A nanobody against an SLH domain-containing protein

The surface covered by this nanobody was a patch of helix and adjoining loop on an SLH domain-containing protein from Gammaproteobacteria, where hydrophobic side chains lay among polar and charged ones.

The target sequence: MKNKYAKAAVNAVLHFQNNSVNIVQSWQYAVREQFPNQIESQKKGCPKSAFLGLCEDGFVKGVPVGNYTRGTLNKSYAVKAVSILKANRNSSINSKQLWELVMDGESKTPNLQMDVVLALAESDLLNI

The starting nanobody: EVQLVESGGGLVQAGGSLRLSCVASGIDISKILMAWYRQPPGNERDWVATIGRKAAVYADSVKGRFTVSRDNAKNTLYLQMNSLEPEDTATYYCWDSESEIWGQGTLVTVSS

Predicted structure:
């Protein structure tokens, strides 16, 4: 796990579990930690929406269901990715391969959504 | 109910080719993820390949040598294995993502 948004996703869950704030605030804390003084990087929408979208439907351990994001498209990508990982237990699928299965023939450039999903899976933070 | 039956395994010399089949019944494989796994003797089951409706992905160890495909009319999943190496020796299993059922497996032995 090398991507700062992947690290932020894991750290957001740990922060939430330890501080009982809302998960959106925990995400903000985690990206600020990873990108000090880089406001635009802290606001990057695709990984944020993927992370919060998983949280909305209860896929993230310890995070209650809720309404955390308006990014429905990025949520759908992340949720589909979790289904793929559940269907491919003990696989070594990487972020590029996971995106290829999520797109399933569609052509679209990824923007770190799969890195977030994989980081949570590798850290055993997904309810699957 | 749901059954997956692998076939096509056997003894083959290194560099050879083999095509495995997995005939499914009780489930329509055309709309779900299907996968191939293999279990080398004395080892754990390893992922080989996964196929969706239009995309397929492969473990690094088999990329470029193996091709997964399916025939929806026959409800059958295939694994074409080319340029076989002794380390490809294993029992090969197909797996369906909805029922989470394994087939009985088909043994592939690659001799040097």
């Amino acid at each position: 796990m090398k991507n700062k948004y992947a690290k932020a996703a894991v750290n957001a869950v740990l922060h939430f579990q330890n501080n009982s704030v809302n998960i959106v605030q925990s995400w903000q804390y985690a990206v600020r930690e990873q990108f000090p003084n880089q406001i635009e990087s802290q606001k990057k929408g695709c990984p944020k929406s993927a992370f919060l979208g998983l949280c909305e439907d209860g896929f993230v351990k310890g995070v209650p269901v809720g309404n955390y994001t308006r990014g429905t498209l990025n949520k759908s990508y992340a949720v589909k990715a979790v289904s793929i990982l559940k269907a491919n237990r003990n696989s070594s699928i990487n972020s590029k391969q996971l995106w290829e299965l999520v797109m399933d023939g569609e052509s679209k450039t990824p923007n770190l959504q799969m890195d977030v999903v994989l980081a949570l899976a590798e850290s055993d933070l997904l309810n699957i | 109910e749901v059954q997956l039956v692998e076939s096509g395994g056997g003894l083959v010399q290194a560099g050879g080719s083999l095509r495995l089949s997995c005939v499914a019944s009780g489930i329509d494989i055309s709309k779900i993820l299907m996968a191939w796994y293999r279990q080398p003797p004395g080892n754990e089951r390893d992922w080989v390949a996964t196929i969706g409706r239009k995309a397929a992905v492969y473990a690094d160890s088999v990329k470029g040598r193996f091709t997964v495909s399916r025939d929806n009319a026959k409800n059958t999943l295939y694994l074409q294995m080319n340029s076989l190496e002794p380390e490809d020796t294993a029992t090969y299993y197909c797996w369906d993502s909805e029922s989470e059922i394994w087939g009985q497996g088909t043994l592939v032995t690659v001799s040097s």

Residues are numbered sequentially along each chain, not by an antibody scheme. Every structure and outcome here was a model's prediction, and none was tested experimentally. Each round altered the incumbent, the best design so far, and was compared with it.

The first substitution was A55->G in CDR2, where the alanine's backbone hydrogen-bonded to target D104. In the computational screen, it was predicted to weaken binding. Glycine kept no stable contact, and the nanobody shifted, trading bonds to target N88 and R89 for a different set. Added flexibility may have unsettled the loop.

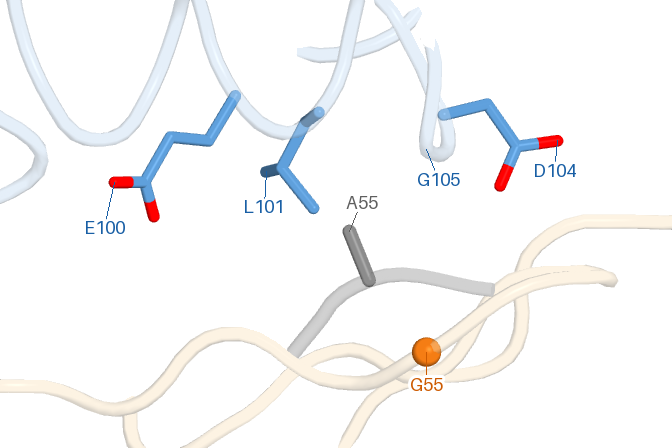
A55->G near target E100, L101, D104 and G105, with the old side chain gray, the new one orange and the target blue. Only one of the repeated predictions is pictured each time, with dashes for its possible hydrogen bonds; some don't hold up in repeat predictions, and the text doesn't count them.

Next came V57->P, at a CDR2 valine resting against target Q97 and L101. In predicted binding, this design was far inferior to the incumbent. Proline touched the same residues, so the contacts did not explain the drop. Its ring and missing amide hydrogen may have suited the backbone poorly.

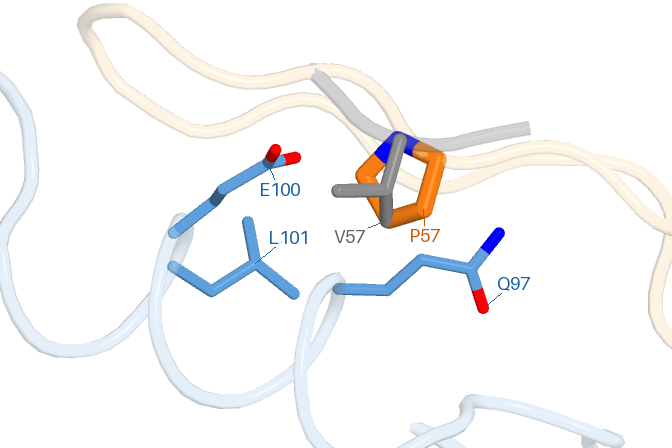
V57->P with target Q97, E100 and L101.

K54->A shortened a CDR2 lysine that lay against target D104 and G105 and bonded to D104 through its backbone. It made for an essentially unchanged binder in the model. Alanine lost G105 but kept its hold on D104, suggesting that the lysine's charge contributed little.

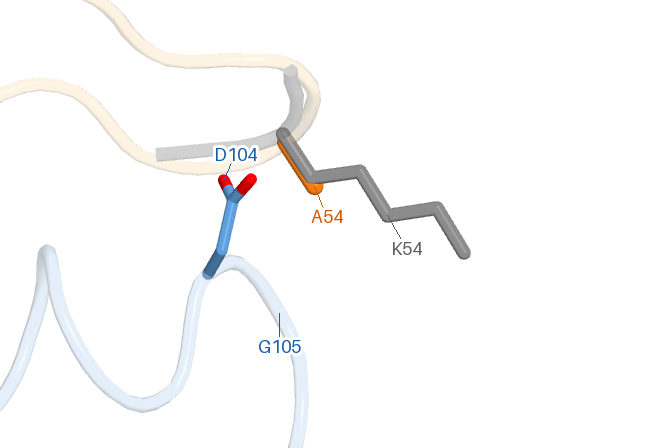
K54->A beside target D104 and G105.

K54->T put a small, branched, polar residue in place of the same lysine. With this variant, interaction with the target was predicted to be disfavoured. Yet threonine added hydrogen bonds to target D104 and G105. These perhaps failed to repay the cost of displacing water, or the branching strained the loop.

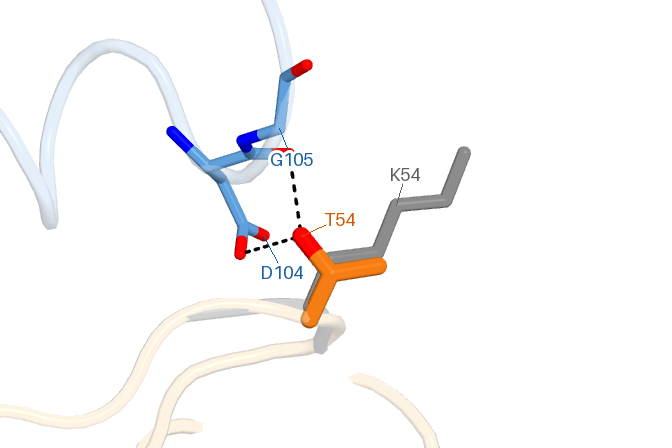
K54->T beside target D104 and G105.

Y58->I replaced a CDR2 tyrosine whose backbone bonded to target Q97. The computed binding outlook was positive, and this design became the incumbent. The backbone bond remained, framework W47 gained contact with target S92, and binder K54 slipped off G105. Isoleucine's side chain made no evident contact, so the benefit was probably indirect, perhaps through its preference for an extended backbone.

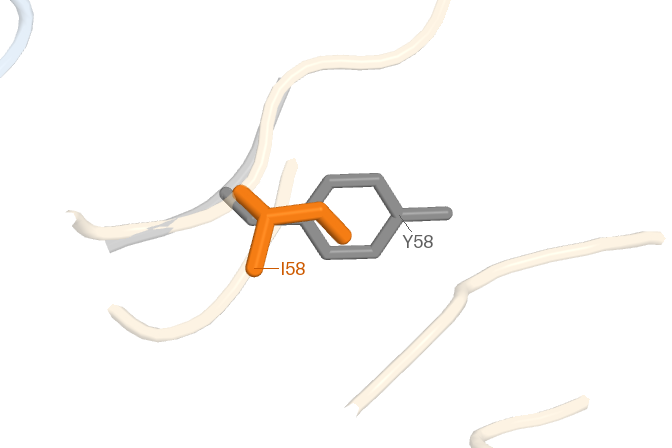
Y58->I, with no target residue close enough to be drawn.

The following round paired T50->L with R53->Y in CDR2. The threonine hydrogen-bonded to target N88 and touched L101, while the arginine held D104 by a backbone bond and, in this incumbent, a salt bridge. Predicted engagement of the target waned. The bond from position 50 and the salt bridge disappeared, and framework Y37 switched from target R89 to N88. This round alone could not apportion the blame.

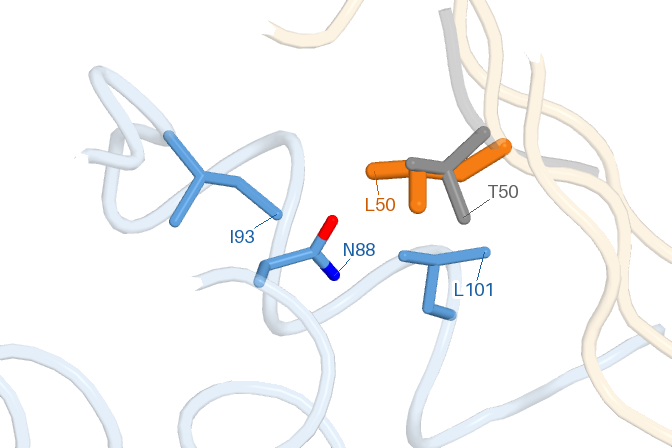
T50->L with target N88, I93 and L101.

T50->L was then tried alone, again removing the hydroxyl that bonded to target N88. The screen predicted weaker binding. Leucine still touched N88 and L101, but binder Y37 again left target R89, and binder I58 lost its bond to Q97. A small polar residue seemed to suit this spot, satisfying the asparagine without displacing nearby contacts.

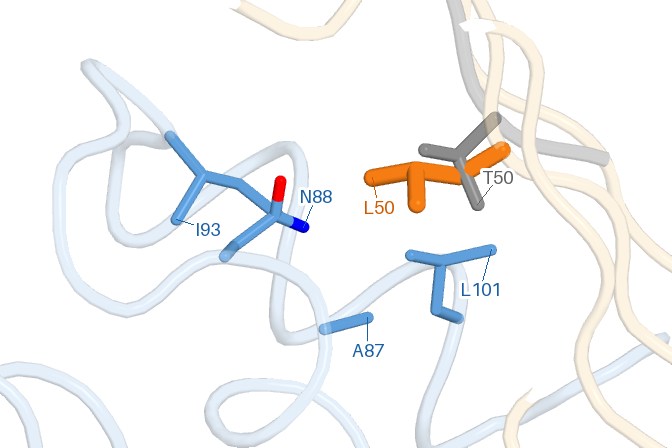
T50->L with target A87, N88, I93 and L101.

S97->G removed a CDR3 side chain that leaned on target A87. The result was predicted to be superior to the incumbent and took its place. Glycine only grazed A87, while binder E100 regained a salt bridge to target R89 seen in the starting design. Less bulk or a freer backbone may have let CDR3 settle more comfortably.

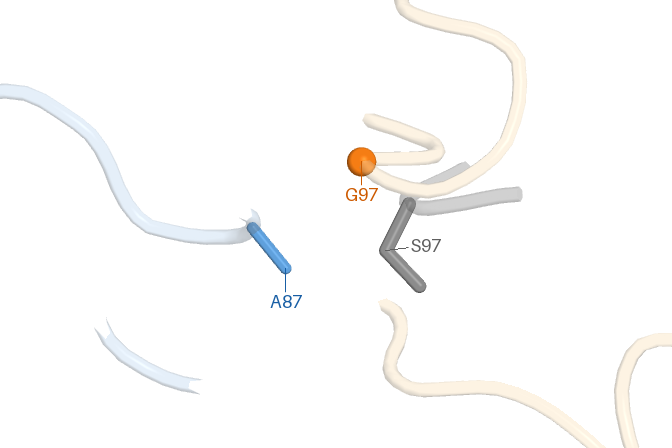
S97->G next to target A87.

R53->V exchanged the arginine that bridged to target D104 for a small hydrophobic residue. This made for much the same binder in the predictions. The backbone bond survived, while both that salt bridge and the one from binder E100 vanished, which suggested that neither mattered much.

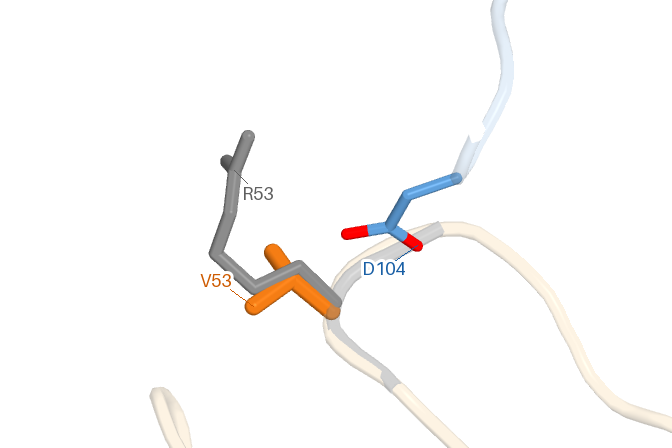
R53->V next to target D104.

V57->I added a carbon to the valine lying against target Q97 and L101. The model disfavoured this variant's interaction with the target. Isoleucine kept both contacts and also reached target I93, but the extra bulk may have crowded a site that valine already filled.

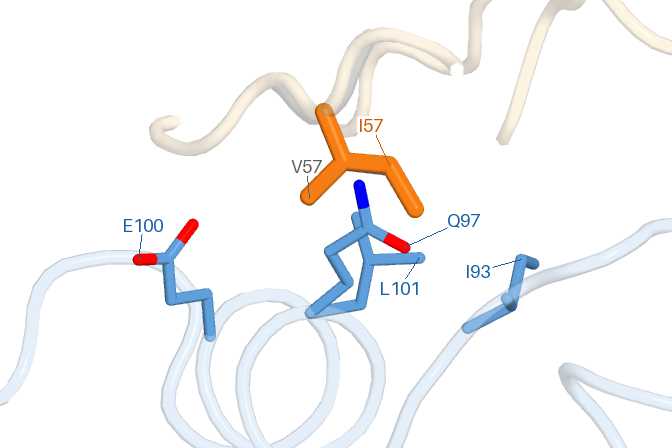
V57->I among target I93, Q97, E100 and L101.

R53->K offered a different positive side chain in place of the arginine paired with target D104. The computed outlook for binding was neutral. Lysine retained the backbone bond without forming a salt bridge, and binder E100 lost its own. Once more, the backbone appeared to do the work.

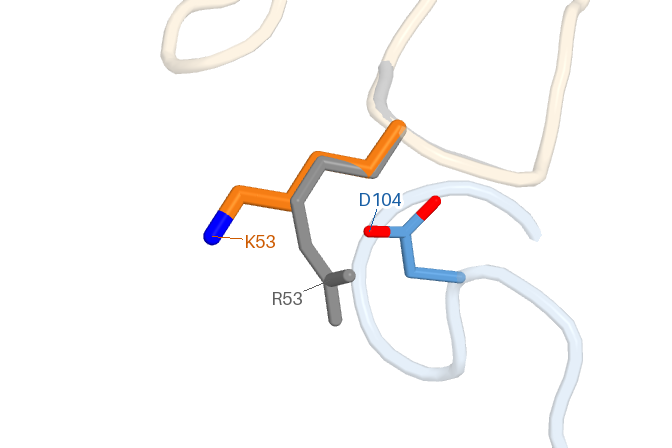
R53->K next to target D104.

L33->N and E100->S came together, replacing a CDR1 leucine against target I84 and the CDR3 glutamate paired with target R89. Modelled engagement of the target fell. Asparagine scarcely reached I84, and serine had no lasting contact. Losing hydrophobic cover was a plausible cause, since the salt bridge had seemed dispensable, but neither substitution was tested alone.

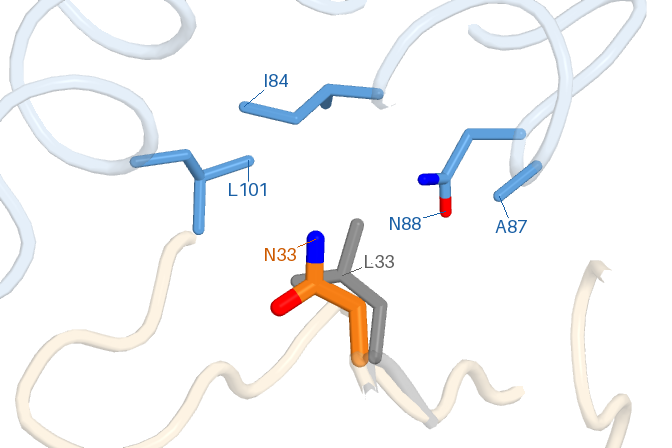
L33->N with target I84, A87, N88 and L101.

R53->N put a neutral amide where arginine met target D104. The screen predicted that binding would stay about the same. The salt bridge went and the backbone bond stayed, consistent with a position largely indifferent to its side chain.

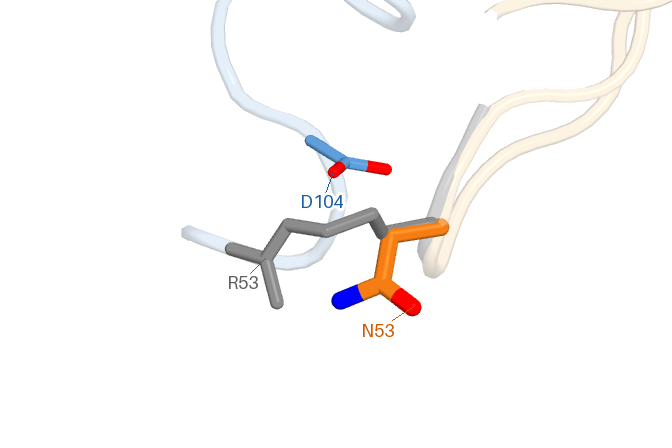
R53->N next to target D104.

L33->Y enlarged the leucine that covered target I84. In predicted binding, it was on par with the incumbent, which stayed. Tyrosine kept I84, reached target L101 and hydrogen-bonded to its backbone. There was apparently room for a ring, though the added contacts brought no net gain.

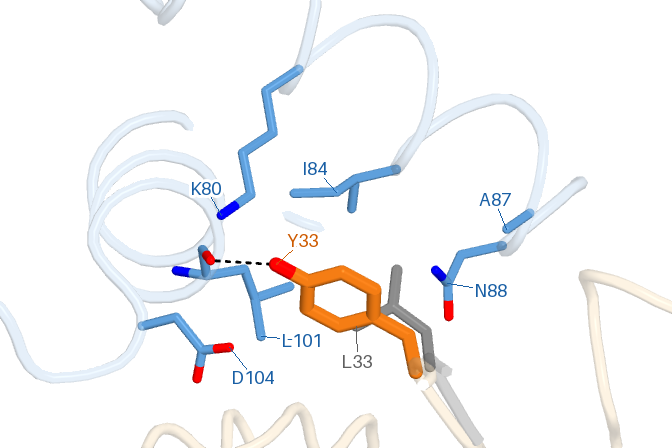
L33->Y with target residues including I84, N88 and L101.

K54->L was then combined with W95->L. The lysine touched target D104 and bonded to it through the backbone, while the CDR3 tryptophan hydrogen-bonded to the backbone of target A87. Together they made for a better predicted binder and a new incumbent. L54 kept the backbone bond and lay against both D104 and G105, whereas L95 only brushed A87. A closer fit in CDR2 or less bulk in CDR3 could have helped, and neither could be credited alone.

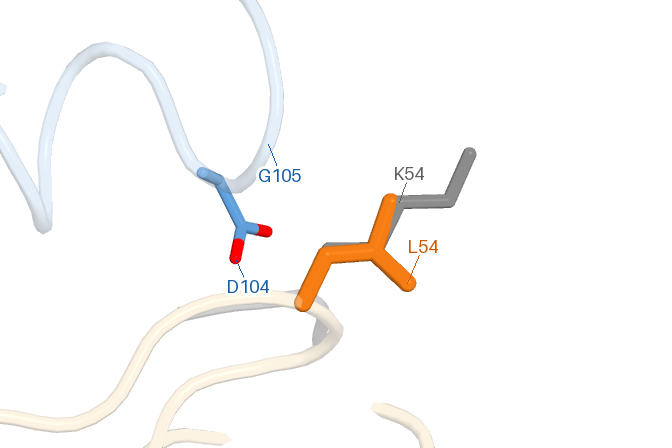
K54->L beside target D104 and G105.

L33->P placed proline at the CDR1 position that contacted target I84. Interaction with the target was strongly disfavoured in the model. Proline made no persistent contact, so it probably left I84 uncovered and may also have distorted the nanobody's backbone.

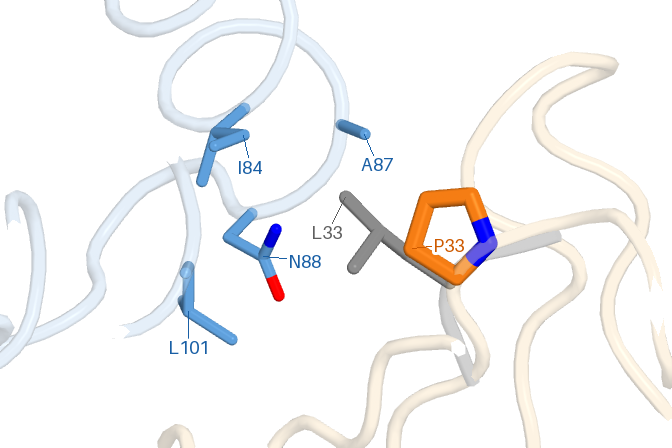
L33->P with target I84, A87, N88 and L101.

L54->Y brought a ring to the position lying over target D104 and G105. The predicted binding outlook was neutral, and leucine stayed. Tyrosine kept the backbone bond and the D104 contact but lost G105, suggesting that touching G105 was not essential.

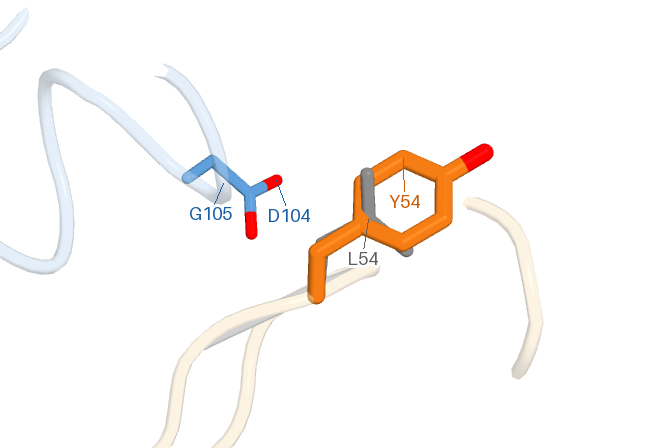
L54->Y beside target D104 and G105.

V57->L lengthened the valine against target Q97 and L101 and moved its branch point outward. Computed engagement of the target waned sharply. The model could not place this variant reliably, leaving no contacts to interpret. With proline and isoleucine also faring worse, the site seemed to need valine's particular size and shape.

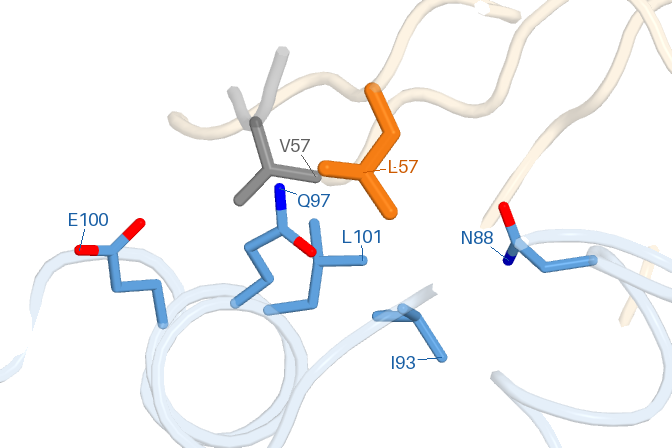
V57->L with target residues including I93, Q97 and L101.

The best design overall carried K54->L, Y58->I, W95->L and S97->G. It was predicted to bind far better than the starting nanobody, and its interface was modelled with confidence.

Its sequence: EVQLVESGGGLVQAGGSLRLSCVASGIDISKILMAWYRQPPGNERDWVATIGRLAAVIADSVKGRFTVSRDNAKNTLYLQMNSLEPEDTATYYCLDGESEIWGQGTLVTVSS

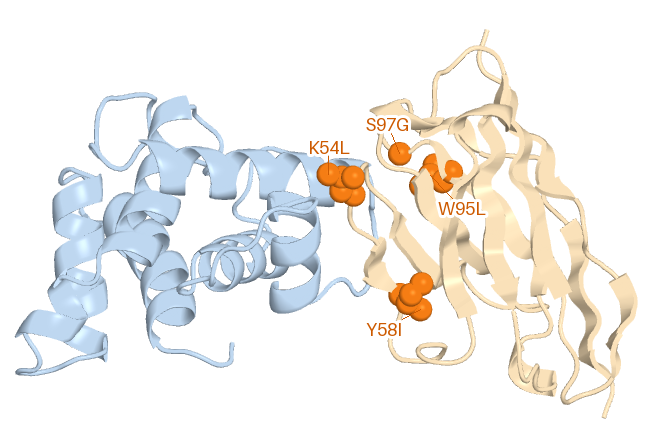
The final complex, with the target pale blue, the binder pale orange and the side chains that differ from the start as orange spheres.

For this target, the predictions favoured an interface carried mainly by CDR2, with backbone bonds from binder positions 53 to 55 to target D104 and from position 58 to target Q97. Alanine was preferred to glycine at 55, and isoleucine to tyrosine at 58. Position 53 accepted varied side chains, and 54 accepted lysine, alanine, leucine or tyrosine. The side chains that seemed to matter most were valine at 57 against target Q97 and L101, a small polar threonine at 50 for target N88, and a sizeable hydrophobic residue at 33 over target I84. Framework Y37 and W47, never varied, met the target loop from R89 to I93.

Near target A87, the predictions favoured a lean CDR3, with glycine at 97 and, tested only alongside L54, leucine at 95. They argued against proline at 33 or 57, extra bulk at 57, leucine at 50 and threonine at 54, and against assuming that another hydrogen bond or salt bridge would make a better binder.